Designing a nanobody against a transglutaminase-like domain-containing protein

Target sequence: MKKLVFDYEMRLSFSAPVTDHRFQLRCIPSTGPRQQVIDVEVKIQPETELETTIDSFDSVVMTGFIPEPHDIFSYSVTGIAFVDNAHIHKEAYKPLYRFNSALTIPGPNVEAMIAVCRERLAALPSDATPVQQAAEVMDEVYKAFVYTPGSTTIRTTAEQALAQRKGVCQDYAHVMLSVCRHVGLTARYIAGLLGGEGATHAWVEVYQDGRWVGLDPTHNRLVDDSYITIAHGRDYRDCMLDIGIFSGYNVQQSQWVNASVHEQVA

Starting nanobody, numbered sequentially along the chain: DVQLVESGGGLVQPGGSLRLSCVASGFTLSDYFMGWVRQAPGKGLEWVSEIWPDGSTIYADSVKGRFAISRDNAKNTLYLQMNRLKPEDTAVYYCARGEPDGSFRLYAGQGTQVTVSS

Co-folded model of the target and the binder:
Amino acid sequence: MKKLVFDYEMRLSFSAPVTDHRFQLRCIPSTGPRQQVIDVEVKIQPETELETTIDSFDSVVMTGFIPEPHDIFSYSVTGIAFVDNAHIHKEAYKPLYRFNSALTIPGPNVEAMIAVCRERLAALPSDATPVQQAAEVMDEVYKAFVYTPGSTTIRTTAEQALAQRKGVCQDYAHVMLSVCRHVGLTARYIAGLLGGEGATHAWVEVYQDGRWVGLDPTHNRLVDDSYITIAHGRDYRDCMLDIGIFSGYNVQQSQWVNASVHEQVA
Amino acid sequence: DVQLVESGGGLVQPGGSLRLSCVASGFTLSDYFMGWVRQAPGKGLEWVSEIWPDGSTIYADSVKGRFAISRDNAKNTLYLQMNRLKPEDTAVYYCARGEPDGSFRLYAGQGTQVTVSS
Repeated sequence: MKKLVFDYEMRLSFSAPVTDHRFQLRCIPSTGPRQQVIDVEVKIQPETELETTIDSFDSVVMTGFIPEPHDIFSYSVTGIAFVDNAHIHKEAYKPLYRFNSALTIPGPNVEAMIAVCRERLAALPSDATPVQQAAEVMDEVYKAFVYTPGSTTIRTTAEQALAQRKGVCQDYAHVMLSVCRHVGLTARYIAGLLGGEGATHAWVEVYQDGRWVGLDPTHNRLVDDSYITIAHGRDYRDCMLDIGIFSGYNVQQSQWVNASVHEQVA
Repeated sequence: DVQLVESGGGLVQPGGSLRLSCVASGFTLSDYFMGWVRQAPGKGLEWVSEIWPDGSTIYADSVKGRFAISRDNAKNTLYLQMNRLKPEDTAVYYCARGEPDGSFRLYAGQGTQVTVSS
């Protein structure tokens, strides 16, 4: 178990003022099967009232509306997480995580990786666990990519990313999900925080013995107590940290993000 | 001047249909990721559907099989055909333009109200 202090900040600069800005934040870590979260503080500029709800993927969601002109939008989320990846609480099985979603639909490149992964899985003992099987898939994903910021977008599909063999943690996770689901594993997308990333991170969880076990294809390792979960879903689109709509005159936007996670030793 | 104007909302009974329209000006609609976002009272933003420059379409699971997004490039207009409407589809629907870099912070119109009730 680790005590982690987290601080996630985002600043969005608009090239001209925007109005009627409606937004939704899904960037608030919460208590769940592998972590306890306390002392959460959310600050937002321009200051506005926030309404809090829980979405259909059990994520904490905050919404707001800023009708007045503004050219800066920013928020910060701070708090403390106690993470115990050795004592993950049970969760009910959800069959939707067996099936591909919009960003994980396989194409020719993913199908080629599925074929390679089937051979690797066939070489495992007959009693290999879902996590052991997922680890074989994770290794193939890790080897297939060169981590390349700026090479993909949040709309890039697993097939598109694998075709160019360049991507970021989102792309690694989507390819791993596509392959895992095709070979019979129940797997979901995780958005969260990991120290040293400078921004948010993404990985995969697979269902084993009533529990979700995390694997990080970007680093080719199992998830441990240094990872804080924010949201889970079928792919990135269920886990978007913020979305918004606004009116404006030919507005360009520029984003700055900073994520920090520090262990507090007792 | 970039502008999006939604229309076609209204009151409809459960099981009914509506077609939403969005007229775009100041840009060529088919060059961008275009979509529909809705917000029910007291709820967050739900991304309903998107049509990509290459014509590919994506739907939220809650509307897949019932809604169809389309565009008419000659009229620079985006459409959302909504069939088998349910009370949970009640929301303000916004037409939105996404940037090619994949941002989900979208230019939007003022919205059109859809109310599904008996």

All structures and binding effects here are computed predictions, not measurements.

Q: Binder Y107 lies against target F246, G248, N250 and V251 and hydrogen-bonds to the V251 backbone. Is there any binding penalty from Y107L?

A: None is predicted, and no bonus either, so the starting design remains the baseline. Leucine loses the hydrogen bond but touches target F246, S247 and G248, which seems to be enough in this arrangement.

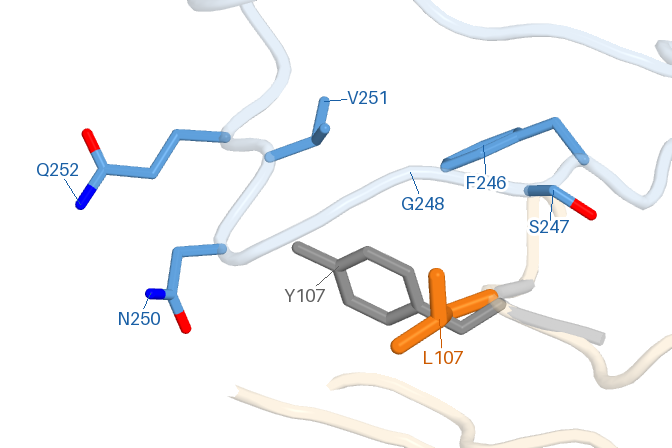
Y107L, with the old side chain in gray, the new one in orange and target residues including F246, G248 and V251 in blue. Each close-up shows one of several predicted models, with close polar atoms joined by dashes; a bond that most other predictions lack is treated as absent in the text.

Q: Y107V puts a still smaller side chain in that spot beside target F246. Would you agree that it binds better than the baseline?

A: No, it is predicted to be about equal. Valine keeps only the F246 contact, suggesting that tyrosine's reach toward target N250 and V251 adds little here.

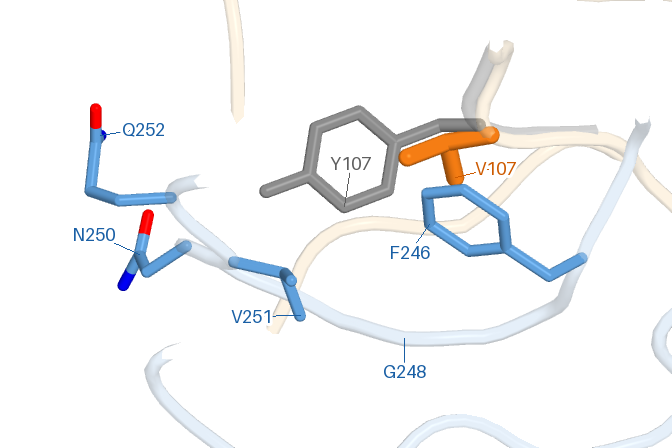
Y107V beside target F246, G248, N250 and V251.

Q: Binder E99 only grazes target R155. With E99L, would the binder hold on more firmly?

A: No, about as firmly as before in the model. Leucine brushes target Q253, and binder R105 gains a contact with target F246. Neither residue at 99 engages the target much, which may explain the indifference.

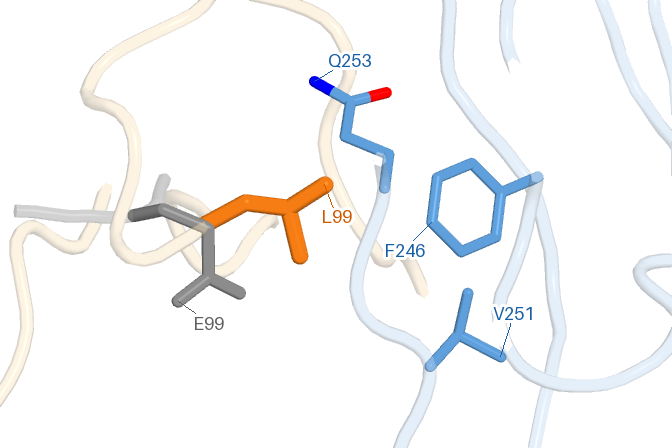
E99L with target F246, V251 and Q253.

Q: Binder R105 touches target L12, forms a salt bridge with D242, and hydrogen-bonds to Q255 and, through its backbone, Q253. Is R105Q better, worse or a tie?

A: A predicted tie. Glutamine keeps the target L12 and Q253 contacts, meets G244 and F246, and hydrogen-bonds to H21, D242 and the G244 backbone. Binder S103 also gains a bond to target Q253. These interactions may offset the lost salt bridge.

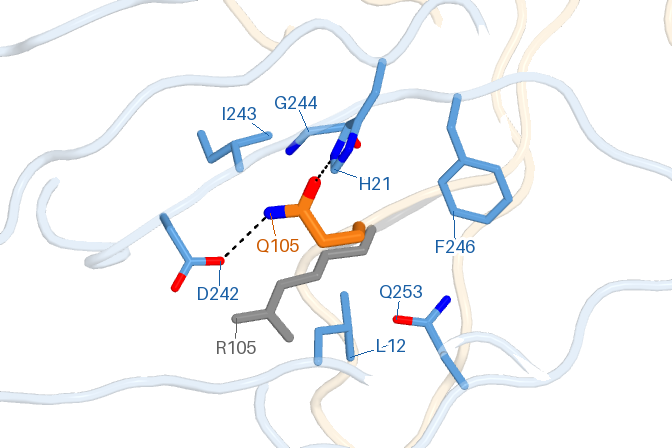
R105Q among target L12, H21, D242, G244 and F246.

Q: Binder F33 rests against target R155. How does F33Y affect recognition of the target?

A: Predicted recognition is essentially the same. Tyrosine rests against the same arginine, and its added hydroxyl appears to find no partner.

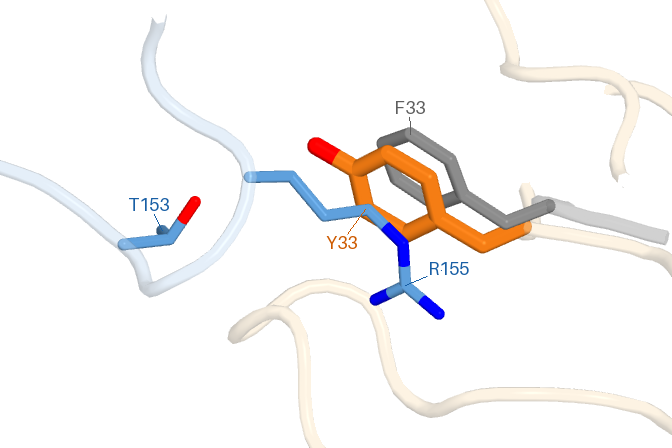
F33Y near target T153 and R155.

Q: The backbone of binder G102 hydrogen-bonds to target R155. Does G102S carry a binding penalty?

A: No, it brings a predicted bonus, and G102S joins the baseline. Serine has no consistent contact with the target, so the contacts do not explain the gain. Replacing flexible glycine may favor a useful loop shape.

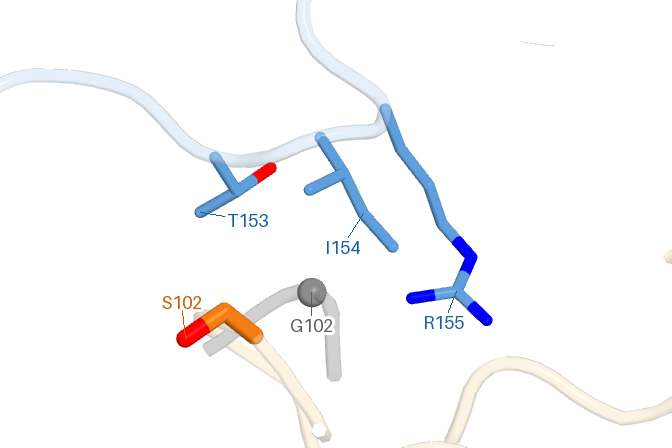
G102S with target T153, I154 and R155.

Q: Binder R105 now sits among target L12, H21, F73, G244 and F246, with hydrogen bonds to H21 and Q253 and a salt bridge to D242. Is it fair to claim that R105V beats the new baseline?

A: No, computed binding is about equal. Valine touches target I245 and pairs its backbone with G244 and F246. Binder V37, I58 and P100 gain contacts with target I245, R237 and T153 respectively, while binder L45 loses target G244. The rearrangement may compensate for the missing arginine.

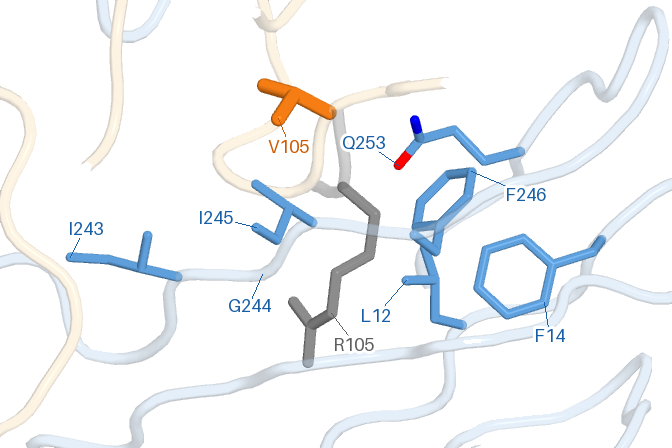
R105V with target L12, G244, I245 and F246.

Q: Binder L106 makes backbone-to-backbone hydrogen bonds with target G244 and F246. Would L106I give a firmer hold?

A: No, the predicted hold is less firm, so leucine stays. Isoleucine makes the same bonds, leaving the loss unexplained by contacts. Its branch close to the backbone may fit this stretch less comfortably.

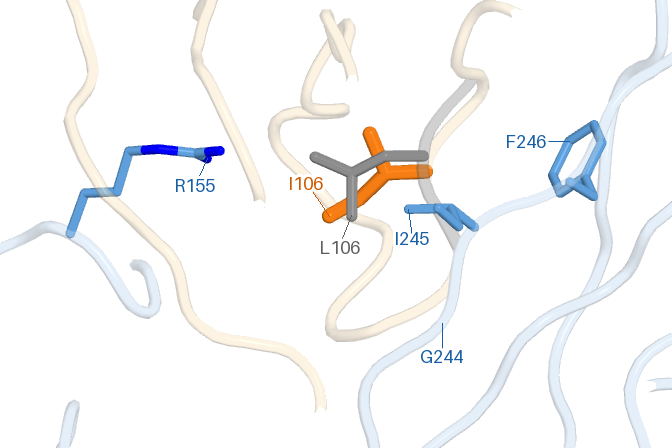
L106I with target R155, G244, I245 and F246.

Q: R105N shortens the binder side chain that reaches target H21, F73 and D242, and removes its charge. Which tag fits: better, worse or tie?

A: Tie, by prediction. Asparagine still touches target L12, G244 and F246 and keeps the backbone bond to Q253. With glutamine and valine also tolerated, the arginine's salt bridge looks dispensable.

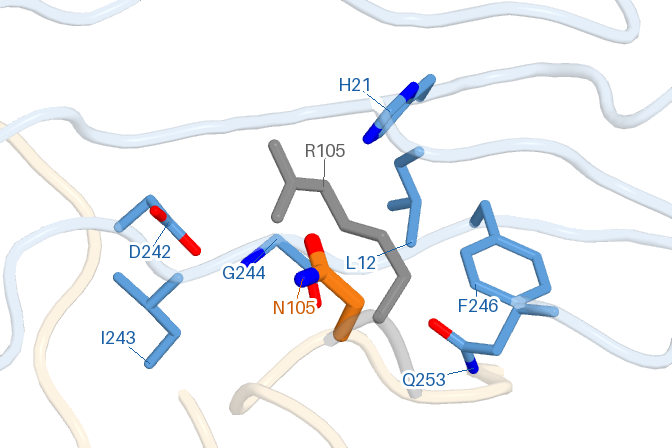
R105N among target L12, D242, G244, F246 and Q253.

Q: L106E introduces a negative charge where the binder's backbone pairs with target G244 and F246. What happens to recognition?

A: Predicted recognition improves, and the baseline now carries G102S and L106E. Glutamate lies against target F246 and hydrogen-bonds to the backbone of N250 and V251, while binder Y107 gains a contact with target D20. A carboxylate can accept bonds from backbone amides, as leucine and isoleucine side chains cannot, so it plausibly anchors this target loop.

The binder strand also appears to sit one residue along from where it starts. Binder S103, R105 and Y107 now make the backbone pairings first made by F104, L106 and A108.

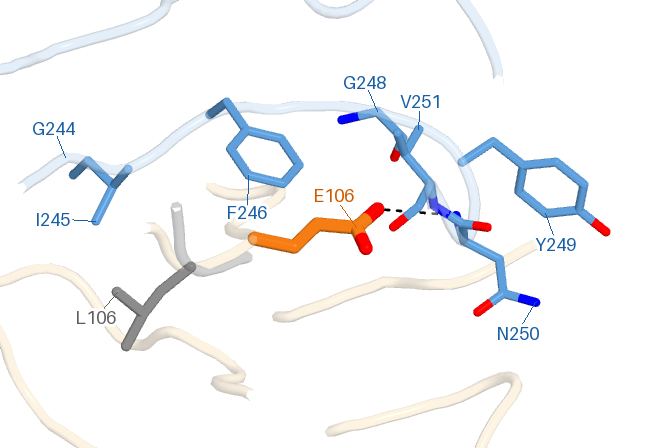
L106E beside target F246, N250 and V251.

Q: In this baseline, binder S103 hydrogen-bonds to the side chain and backbone of target D242, touches I243 and pairs with the G244 backbone. Any penalty from S103G?

A: Yes, a predicted penalty, so serine stays. Glycine only skims target I154, D242 and I243, and the binder shifts position. Binder V2, L45 and W47 lose contacts, although E50 gains a salt bridge to target R237 and binder F104 meets target Q253 and S254. Serine's hydroxyl probably helps pin the strand in place.

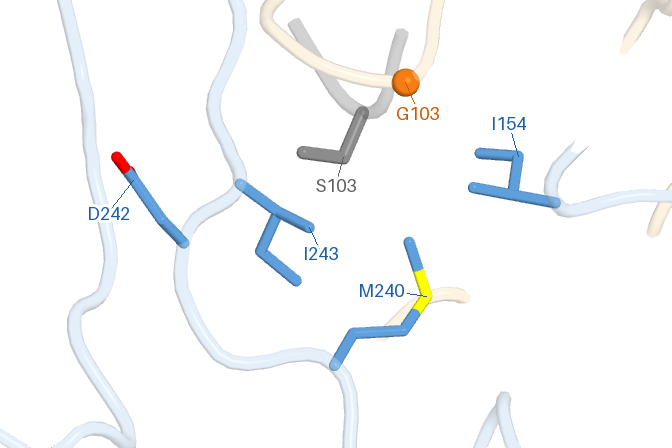
S103G with target I154, M240, D242 and I243.

Q: Binder Y107 now touches target D20, I245, F246 and S247. Its side chain hydrogen-bonds to R22 and the D20 backbone, and its backbone to F246 and S247. Would you agree that Y107Q makes a better binder?

A: No, it is predicted to bind worse. Glutamine keeps the backbone bonds and adds a side-chain bond to target S247, and binder W47 gains target R237, but the links to target D20 and R22 disappear. Tyrosine lacks those links in the starting design, which may be why leucine and valine are tolerated there.

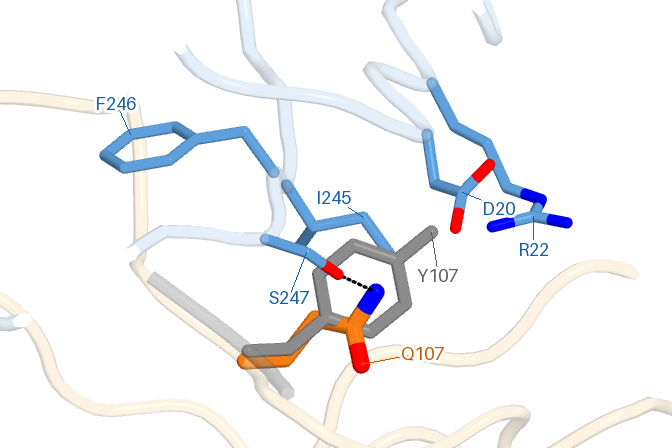
Y107Q among target D20, R22, I245, F246 and S247.

Q: Binder Y59 hydrogen-bonds through its backbone to target R237. Would the binder grip more firmly with Y59E?

A: No, the expected grip is about the same. Glutamate makes only glancing contact with R237, suggesting that the backbone bond contributes little.

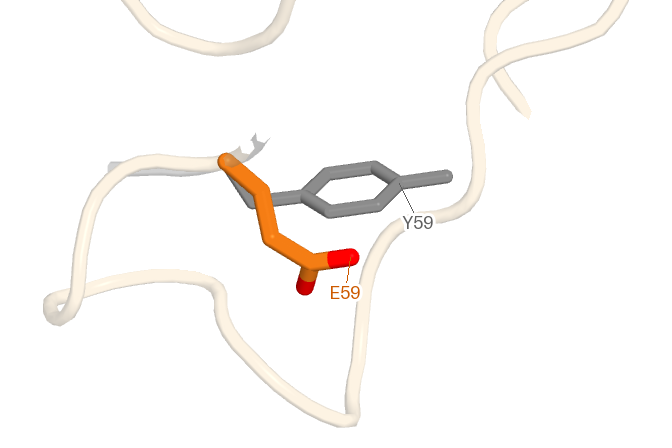
Y59E, with no target residue close enough to be drawn.

Q: Y107W enlarges the binder ring whose hydroxyl bonds to target D20 and R22. Better, worse or tie?

A: Far worse in the prediction, so tyrosine stays. Tryptophan keeps target I245 and F246 but loses D20, R22 and S247. Binder S103 and F104 lose contact with target I243 and F246 respectively, though binder V2 gains target Y249. The bulkier ring has no hydroxyl and probably also unsettles its neighbors.

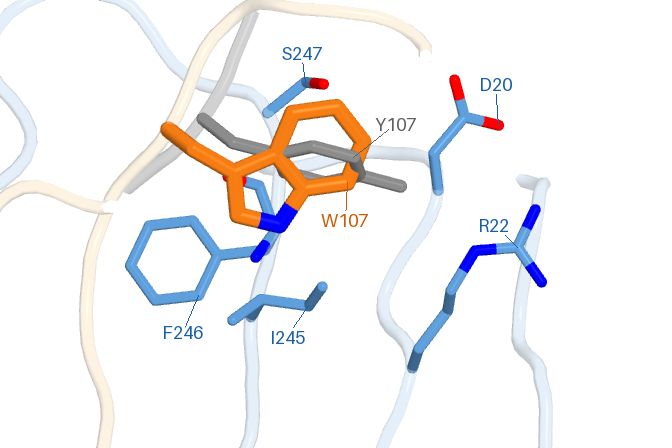
Y107W among target D20, R22, I245, F246 and S247.

Q: Y59W places a larger ring on the binder residue whose backbone bonds to target R237. What does that do to recognition?

A: Modelled recognition looks essentially unchanged, and the baseline stands. Tryptophan keeps the backbone bond. Together with the glutamate result, this suggests that the side chain here matters little.

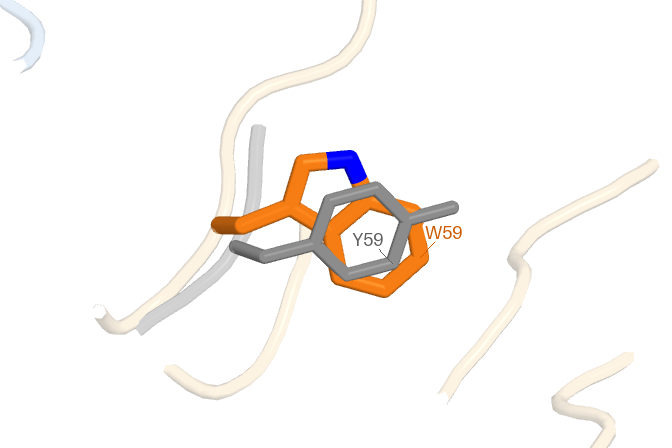
Y59W, with no target residue near enough to show.

Q: Binder D101 touches target T153 and hydrogen-bonds to the I154 backbone. Does D101V cost any binding?

A: Yes, a penalty is predicted. Valine loses the hydrogen bond and scarcely reaches T153, and the binder settles differently. Binder F104 gains target Q255 and binder R105 gains target L12 and F14, while binder V2, L45 and W47 lose contacts. Aspartate probably supplies a polar tether that valine cannot.

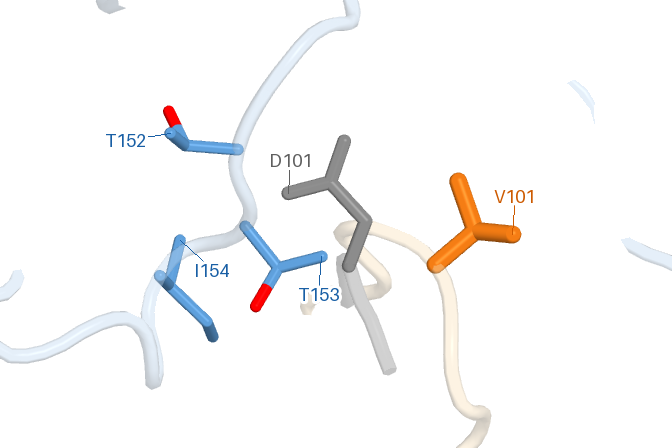
D101V beside target T152, T153 and I154.

The best design overall carries G102S and L106E. It is predicted to bind far better than the start, with a confidently modelled interface.

Final sequence: DVQLVESGGGLVQPGGSLRLSCVASGFTLSDYFMGWVRQAPGKGLEWVSEIWPDGSTIYADSVKGRFAISRDNAKNTLYLQMNRLKPEDTAVYYCARGEPDSSFREYAGQGTQVTVSS

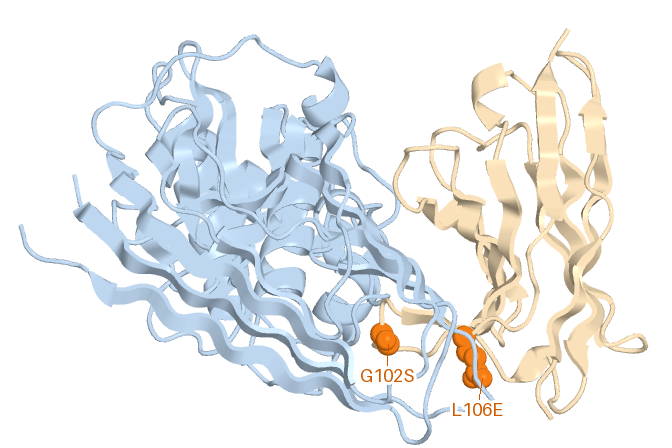
The final complex, with the target in pale blue, the binder in pale orange and the changed side chains, S102 and E106, as orange spheres.

The predictions favor a binder whose residues 103 to 107 run along target G244 to F246, backbone to backbone. Binder F104 fills a largely hydrophobic pocket lined by target M10, L12, H21, F73 and F246. Farther out, binder L45 and W47 cover target I243, and binder E50 and D61 form salt bridges with target R155 and R234 respectively, though no change tests these five binder residues.

Around that strand, the predictions favor well-placed polar side chains on the binder: aspartate at 101 for the target I154 backbone, serine rather than glycine at 102, serine at 103 for target D242, glutamate at 106 for the target N250 and V251 backbone, and tyrosine at 107 for target D20 and R22. Binder positions 33, 59, 99 and 105 tolerate the changes tried, in the baselines where they are tried. The predictions argue against valine at 101, glycine at 103, isoleucine at 106 and, once E106 is present, glutamine or especially tryptophan at 107.